# Side-chain replacements in a nanobody against a thioredoxin-like ferredoxin

The target was the thioredoxin-like [2Fe-2S] ferredoxin from Eubacterium.

Target sequence: MKEIKICIGSACHVRGSYNVVEKFKDVVAARGLEDEVELVGSFCMDTCSDGVAVKYGDTIYNVKIDEVEAVLDEIMETN

Starting nanobody, numbered sequentially along the chain: QLQLVESGGGLVQAGGSLRLSCTASGFADYMGWFRQGPGKEREFVASINVRLDLKQYADSVKGRFTISRDNAKNTLYLQMNSLKSEDTAVYYCAAGDGYGSPREEDYDYWGKGTRVTVSS

Predicted starting complex, target first:
């Protein structure tokens, strides 16, 4: 089970964190990854400056809605 | 005016489980659990963003505790498994509006708490 943390604090809300969460959910479902990926919320320390902060393992991505699929592809290729 | 009433606390052996409940008198954007152990400051345990059904956990409880919500009953739950003596605390249900926070000062409504004691 891969855990993907998505920032949902107030700074990330201005950057569209709800839309990014919904997009991740849609892509995970469309690809049948519900048993491999868990989406959880995270309280980022105001790191959402140019996109929504998304963390997997030790890596932090700043994700815009059109980058969600590419970020998920990279995460699924990482062990 | 939102009222929160916790229940389910009690005495349990280490390694055991308890489920806490919190019945809310109305809707909140964000609900969560805090706890205060003996001689400690109150700390964040877990929360749920109601709109997104997205959950957040403190590192100390991740993998052992599960937060959930029953929308029909307007009730928040905390399933606590693999309990440790360090989990001994008064557990508080809290609610607020907005996007969510690990900071207690960002929650507007609080229950009176339910005591959990974990014995060895």
């Amino acid at each position: 089970m891969k855990e993907i943390k998505i920032c949902i604090g107030s700074a990330c809300h201005v950057r569209g964190s709800y839309n990014v969460v919904e997009k991740f959910k849609d892509v995970v479902a469309a690809r049948g990854l519900e048993d491999e990926v868990e989406l959880v919320g995270s309280f980022c320390m105001d790191t959402c400056s140019d996109g929504v902060a998304v963390k997997y393992g030790d890596t932090i991505y700043n994700v815009k809605i059109d980058e969600v699929e590419a970020v998920l592809d990279e995460i699924m290729e990482t062990n | 005016q939102l009222q929160l009433v916790e229940s389910g606390g009690g005495l349990v052996q280490a390694g055991g489980s308890l489920r806490l409940s919190c019945t809310a008198s109305g809707f909140a954007d964000y609900m969560g659990w805090f706890r205060q152990g003996p001689g400690k400051e109150r700390e964040f345990v877990a929360s749920i963003n109601v709109r997104l059904d997205l959950k957040q956990y403190a590192d100390s409880v991740k993998g052992r505790f599960t937060i959930s919500r029953d929308n029909a009953k307007n009730t928040l739950y905390l399933q606590m498994n693999s309990l440790k003596s360090e989990d001994t605390a008064v557990y508080y249900c809290a609610a607020g509006d907005g996007y969510g926070s690990p900071r207690e000062e960002d929650y507007d409504y609080w229950g009176k708490g339910t005591r959990v004691t974990v014995s060895s």

All structures and outcomes described here were computed predictions, not laboratory measurements.

## Round 1: Phe30, Phe54 and Leu99

The nanobody received phenylalanine in place of both Tyr30 and Leu54, and leucine in place of Tyr99. Tyr30 had no consistent contact, Leu54 lay against the target's Ile8, Val21, Leu39, Val40 and Gly41, and Tyr99 touched its His13 and Tyr18.

The variant scored far below the starting sequence. It had no reliable placement on the target, so no single replacement could be blamed.

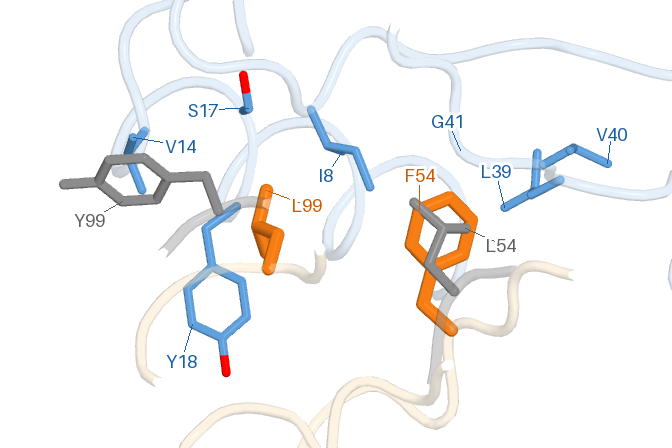
Phenylalanine in place of Leu54 and leucine in place of Tyr99, with old side chains gray, new ones orange and target residues, including Tyr18 and Val40, blue. Each close-up shows one of several predicted models, with close polar atoms joined by dashes; the text follows the consensus of the predictions, so the two can differ.

## Round 2: Phe51, Ala53 and Leu99

This round put phenylalanine in place of Arg51, alanine in place of Asp53 and leucine in place of Tyr99. Arg51 and Tyr99 both rested on the target's Tyr18, while Asp53 only grazed its Lys25.

Binding was predicted to weaken sharply, and the modelled pose was uncertain. Leu99, shared with round 1, was a possible cause but was never tested alone.

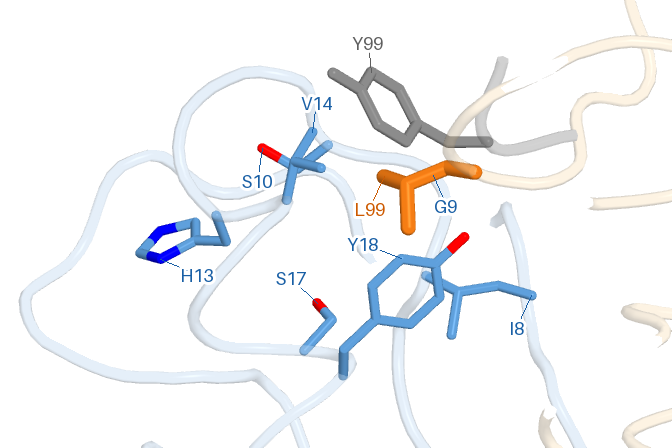
Leucine in place of Tyr99, near the target's His13, Val14 and Tyr18.

## Round 3: Lysine at position 54

Lysine in place of Leu54 altered the binder residue nestled between the target's helical Val21 and its strand from Leu39 to Gly41.

This variant was predicted to bind far worse, with no dependable pose. The likely reason was the cost of burying a charge in a hydrophobic patch.

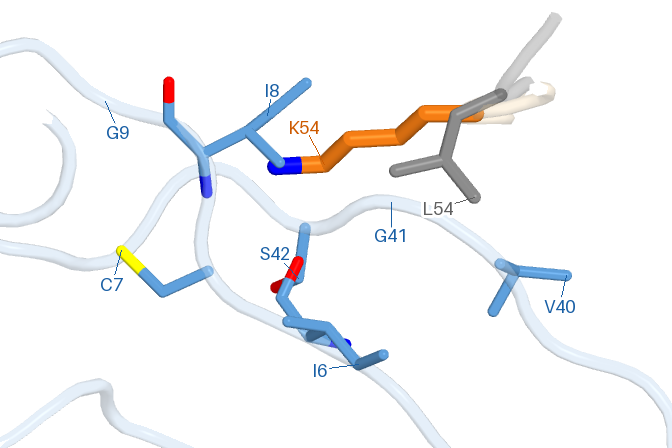
Lysine in place of Leu54, overlaid on the earlier design's pose beside the target's Ile8, Val40 and Gly41.

## Round 4: Proline at position 55

Next came proline in place of Lys55, whose backbone formed a hydrogen bond with that of the target's Gly41.

The replacement was predicted to strengthen binding, and the variant became the parent sequence, on which further changes were made. Pro55 kept the hydrogen bond and added contact with the target's Val40. Its ring may also have held the backbone in a shape suited to pairing with that strand.

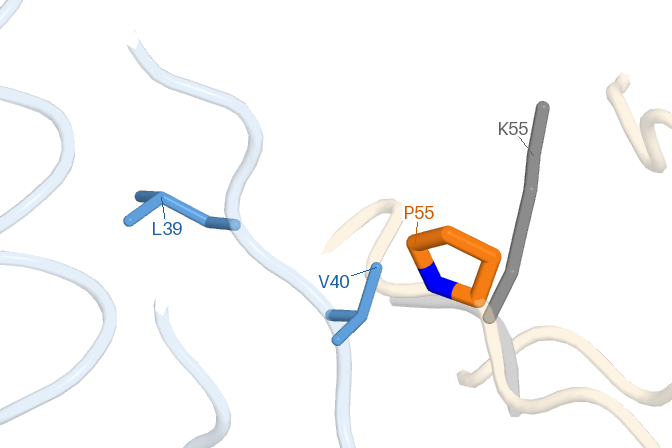
Proline in place of Lys55, beside the target's Leu39 and Val40.

## Round 5: Tyrosine at position 56

Tyrosine was tried in place of Gln56, which touched the target's Ile8, Gly41 and Phe43.

The result scored below the parent sequence. Tyr56 kept Gly41 and Phe43 and reached Ser42, but lost Ile8, suggesting that the rigid ring fitted this spot less well than the slimmer glutamine.

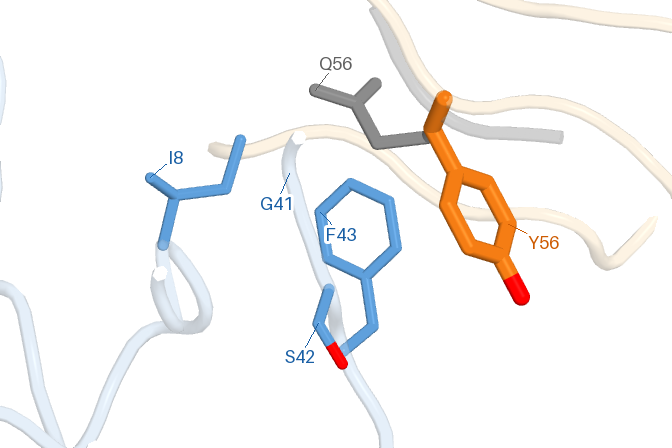
Tyrosine in place of Gln56, with the target's Ile8, Gly41, Ser42 and Phe43.

## Round 6: Valine at position 49

The binder took valine in place of Asn49, which had formed a hydrogen bond with the target's Tyr18.

It was predicted to bind better, and Val49 joined Pro55 in the parent sequence. Valine pressed against Tyr18 without the hydrogen bond. Nonpolar contact was probably worth more here than a polar bond that had to compete with water.

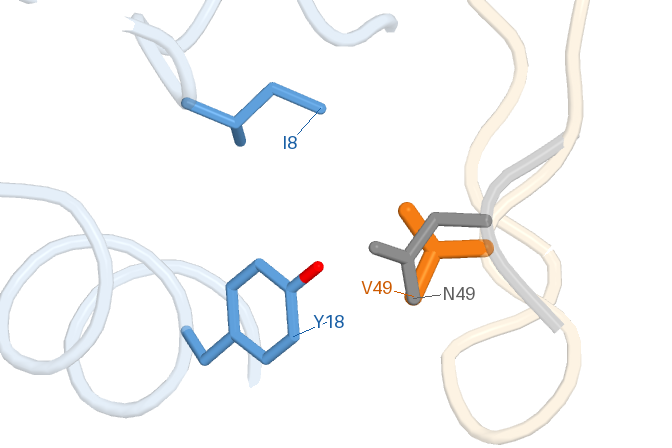
Valine in place of Asn49, near the target's Ile8 and Tyr18.

## Round 7: Asn51, Phe55 and Met99

This round combined asparagine in place of Arg51, phenylalanine in place of Pro55 and methionine in place of Tyr99. In the current parent sequence, Arg51 formed a salt bridge with the target's Glu22, Pro55 met its Val40 and Gly41, and Tyr99 lay on its Val14 and Tyr18.

Together they were predicted to weaken binding greatly. Asn51 only brushed Tyr18, Phe55 kept the Gly41 bond but lost Val40, and Met99 touched Ile8, Val14, Ser17 and Tyr18. The binder's Val49 also left Tyr18, and its Leu52 left Glu22. These scattered losses plausibly outweighed methionine's added reach.

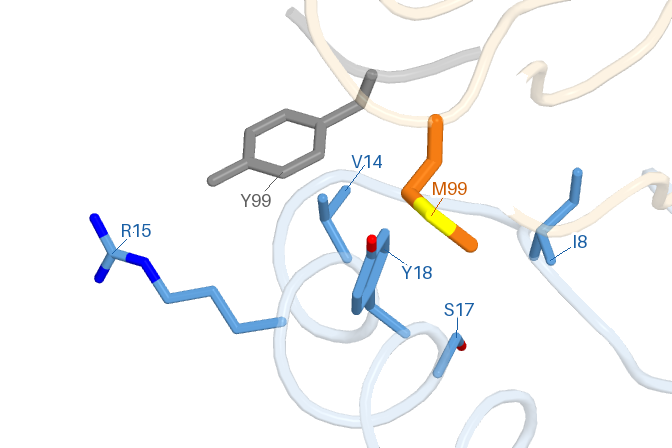
Methionine in place of Tyr99, among the target's Ile8, Val14, Ser17 and Tyr18.

## Round 8: Tryptophan at position 47

Tryptophan went in place of Ser47, which made only glancing contact with the target's Phe43.

The variant scored far below the parent sequence and could not be placed reliably. There was probably too little room for an indole ring.

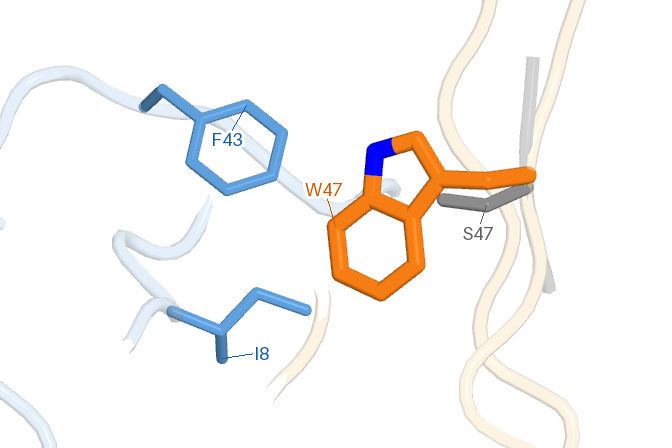
Tryptophan in place of Ser47, near the target's Ile8 and Phe43.

## Round 9: Tyr52, Val54 and Pro98

The replacements were tyrosine in place of Leu52, valine in place of Leu54 and proline in place of Gly98. Leu52 lay along the target's Tyr18, Val21 and Glu22, its backbone hydrogen-bonded to Lys25. Leu54 covered Val21 and the neighbouring strand, and Gly98 skimmed Tyr18.

The combination was predicted to bind far worse, leaving no trustworthy contacts to inspect. Reshaping either leucine or restricting the backbone at position 98 could have been responsible.

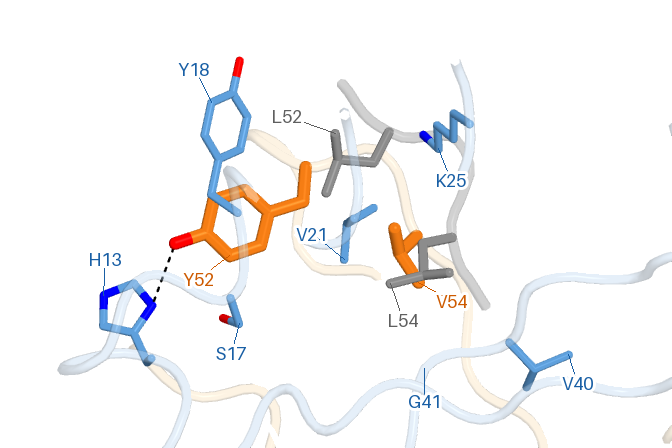
Tyrosine in place of Leu52 and valine in place of Leu54, with the target's Tyr18, Val21, Lys25 and Val40.

## Round 10: Tyrosine at position 56, alongside Val49

Tyrosine in place of Gln56 returned, now in a binder carrying Val49. The glutamine still touched the target's Ile8, Gly41 and Phe43.

Again the replacement was predicted to weaken binding. Tyr56 traded Ile8 for Ser42 as before, and the binder's Phe44 lost Phe43, although its Arg51 gained Tyr18. The repetition suggested a local misfit.

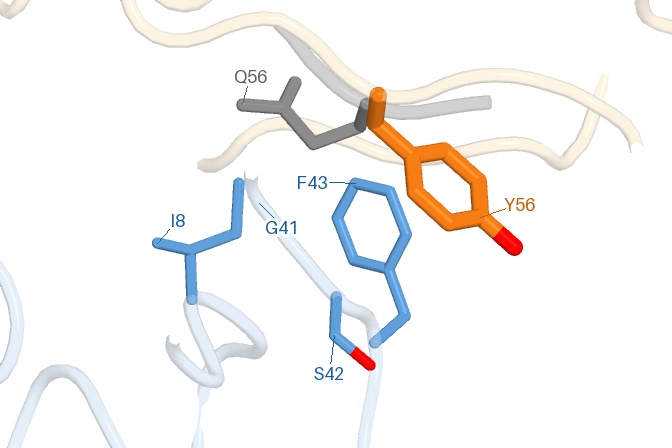
Tyrosine in place of Gln56, beside the target's Ile8 and Gly41 through Phe43.

## Round 11: Serine at position 102

Serine was placed in the binder in place of Pro102, which leaned on the target's Phe43.

The variant scored about level with the parent sequence, which was retained. Ser102 still touched Phe43, so that contact apparently did not require the proline ring.

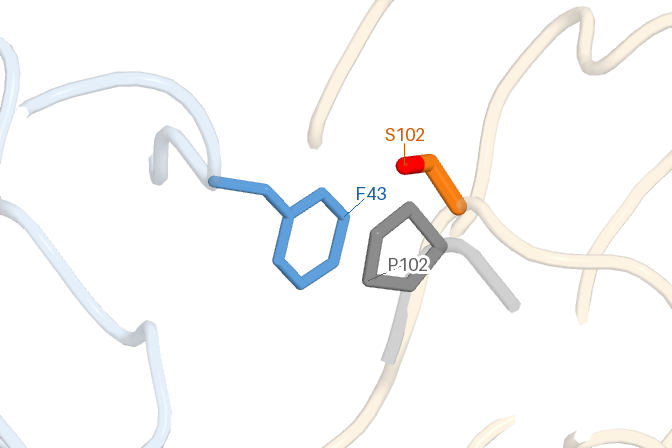
Serine in place of Pro102, next to the target's Phe43.

## Round 12: Aspartate at position 52

This round put aspartate in place of Leu52, which covered Tyr18, Val21 and Glu22 on the target's helix.

Predicted binding weakened steeply. Asp52 touched Val21 and Lys25 and kept the backbone bond to Lys25, but sat close to the negative Glu22. Both it and the binder's Val49 were out of contact with Tyr18. Charge repulsion and lost hydrophobic contact probably acted together.

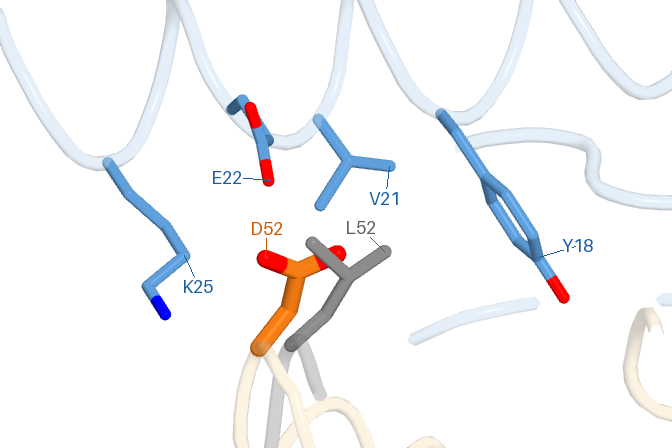
Aspartate in place of Leu52, with the target's Tyr18, Val21, Glu22 and Lys25.

## Round 13: Asp49, Tyr56 and Arg100

The binder received aspartate in place of Val49, tyrosine in place of Gln56 and arginine in place of Gly100. Val49 touched the target's Tyr18, the Gly100 backbone hydrogen-bonded to that residue, and Gln56 met Ile8, Gly41 and Phe43.

This variant scored far below the parent sequence, and no convincing complex emerged. Tyr56 had already scored poorly alone, but its share here could not be separated.

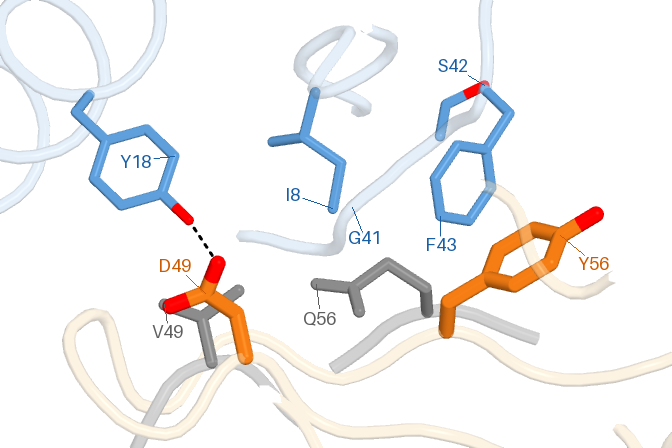
Tyrosine in place of Gln56 and aspartate in place of Val49, near the target's Ile8, Tyr18 and Phe43.

## Round 14: Gln99, Val100 and Met102

This round combined glutamine in place of Tyr99, valine in place of Gly100 and methionine in place of Pro102. Tyr99 lay on the target's Val14 and Tyr18, Gly100 bonded to Tyr18 through its backbone, and Pro102 touched Phe43.

The variant was predicted to bind better and became the parent sequence. Gln99 hydrogen-bonded to the backbone of the target's Ile8 and rested against His13. Val100 kept the Tyr18 bond while reaching Ile8 and Phe43, and Met102 stayed on Phe43. The new hydrogen bond and added nonpolar contact may both have helped, though no replacement was isolated.

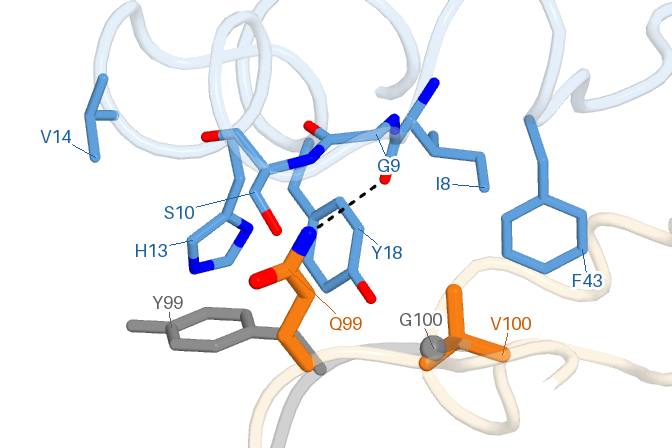
Glutamine in place of Tyr99 and valine in place of Gly100, with the target's Ile8, His13, Tyr18 and Phe43.

## Round 15: Aspartate at position 49

Aspartate in place of Val49 was now tried alone, where valine sat against the target's Tyr18.

It scored below the parent sequence. Asp49 formed a hydrogen bond with Tyr18, as the original asparagine had. Both polar residues thus ranked behind valine, which suggested a preference for nonpolar contact.

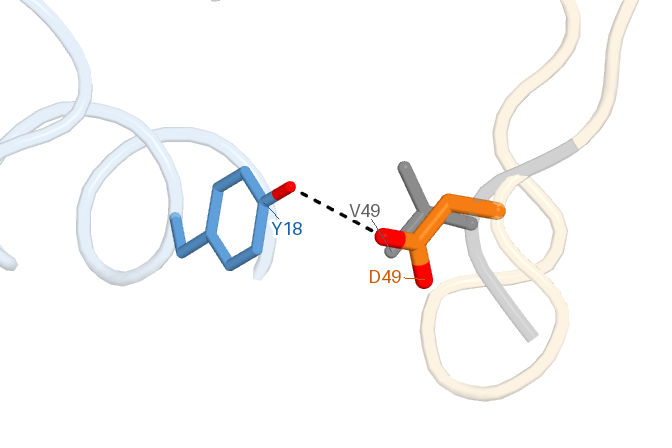
Aspartate in place of Val49, beside the target's Tyr18.

## Round 16: Gly51, Asp54 and Arg56

The replacements were glycine in place of Arg51, aspartate in place of Leu54 and arginine in place of Gln56. Arg51 paired with the target's Glu22, Leu54 covered Val21 and Leu39 through Gly41, and Gln56 touched Ile8, Gly41 and Phe43.

The variant was predicted to bind far worse and had no reliable pose. A charge at position 54 may have hurt as in round 3, perhaps compounded by removing the salt-bridging arginine.

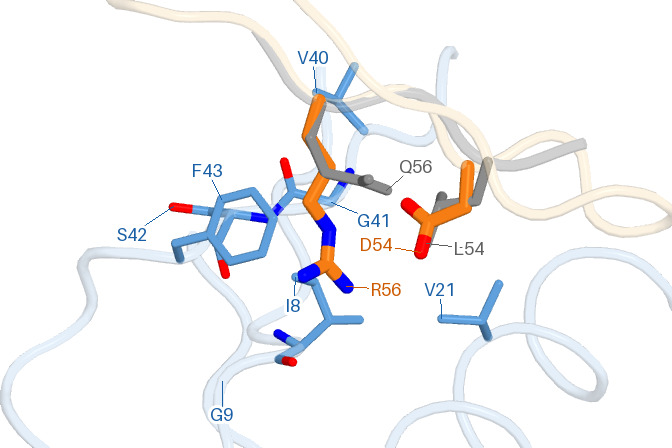
Aspartate in place of Leu54 and arginine in place of Gln56, overlaid on the earlier design's pose near the target's Ile8, Val21, Val40 and Phe43.

## The final design and what the target favored

The best design came from round 14 and scored far above the start, with a confidently modelled interface. It carried the replacements Val49, Pro55, Gln99, Val100 and Met102.

Final sequence: QLQLVESGGGLVQAGGSLRLSCTASGFADYMGWFRQGPGKEREFVASIVVRLDLPQYADSVKGRFTISRDNAKNTLYLQMNSLKSEDTAVYYCAAGDGQVSMREEDYDYWGKGTRVTVSS

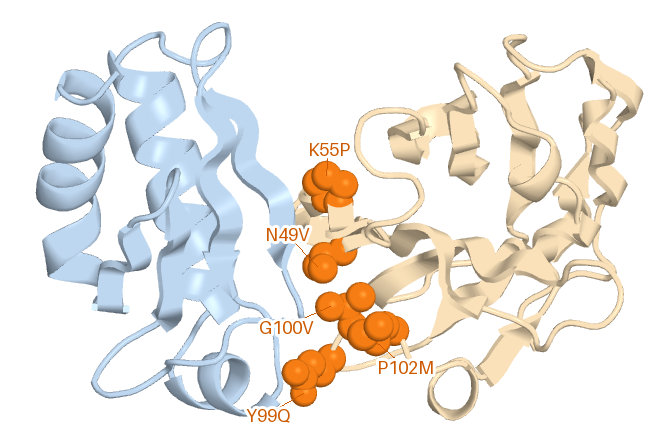
The whole final complex, with the target pale blue, the binder pale orange and side chains that differ from the start as orange spheres.

The predictions favored a nonpolar centre, with the binder's Val49, Leu52 and Leu54 covering the target's Tyr18, Val21 and the strand from Leu39 to Gly41. Proline suited the backbone pairing of position 55 with Gly41, although its Val40 contact did not persist. The binder's Arg51 and Lys62 formed salt bridges with Glu22 and Glu3, but neither was tested alone.

The target's Phe43 was met by the binder's Phe44, Gln56, Val100 and Met102, while Gln99 bonded to the target's Ile8 backbone. Gln99, Val100 and Met102 were favored as a set, and position 102 had earlier tolerated serine. The predictions argued against asparagine or aspartate at binder position 49, aspartate at 52, a charge at 54, tyrosine at 56 and tryptophan at 47.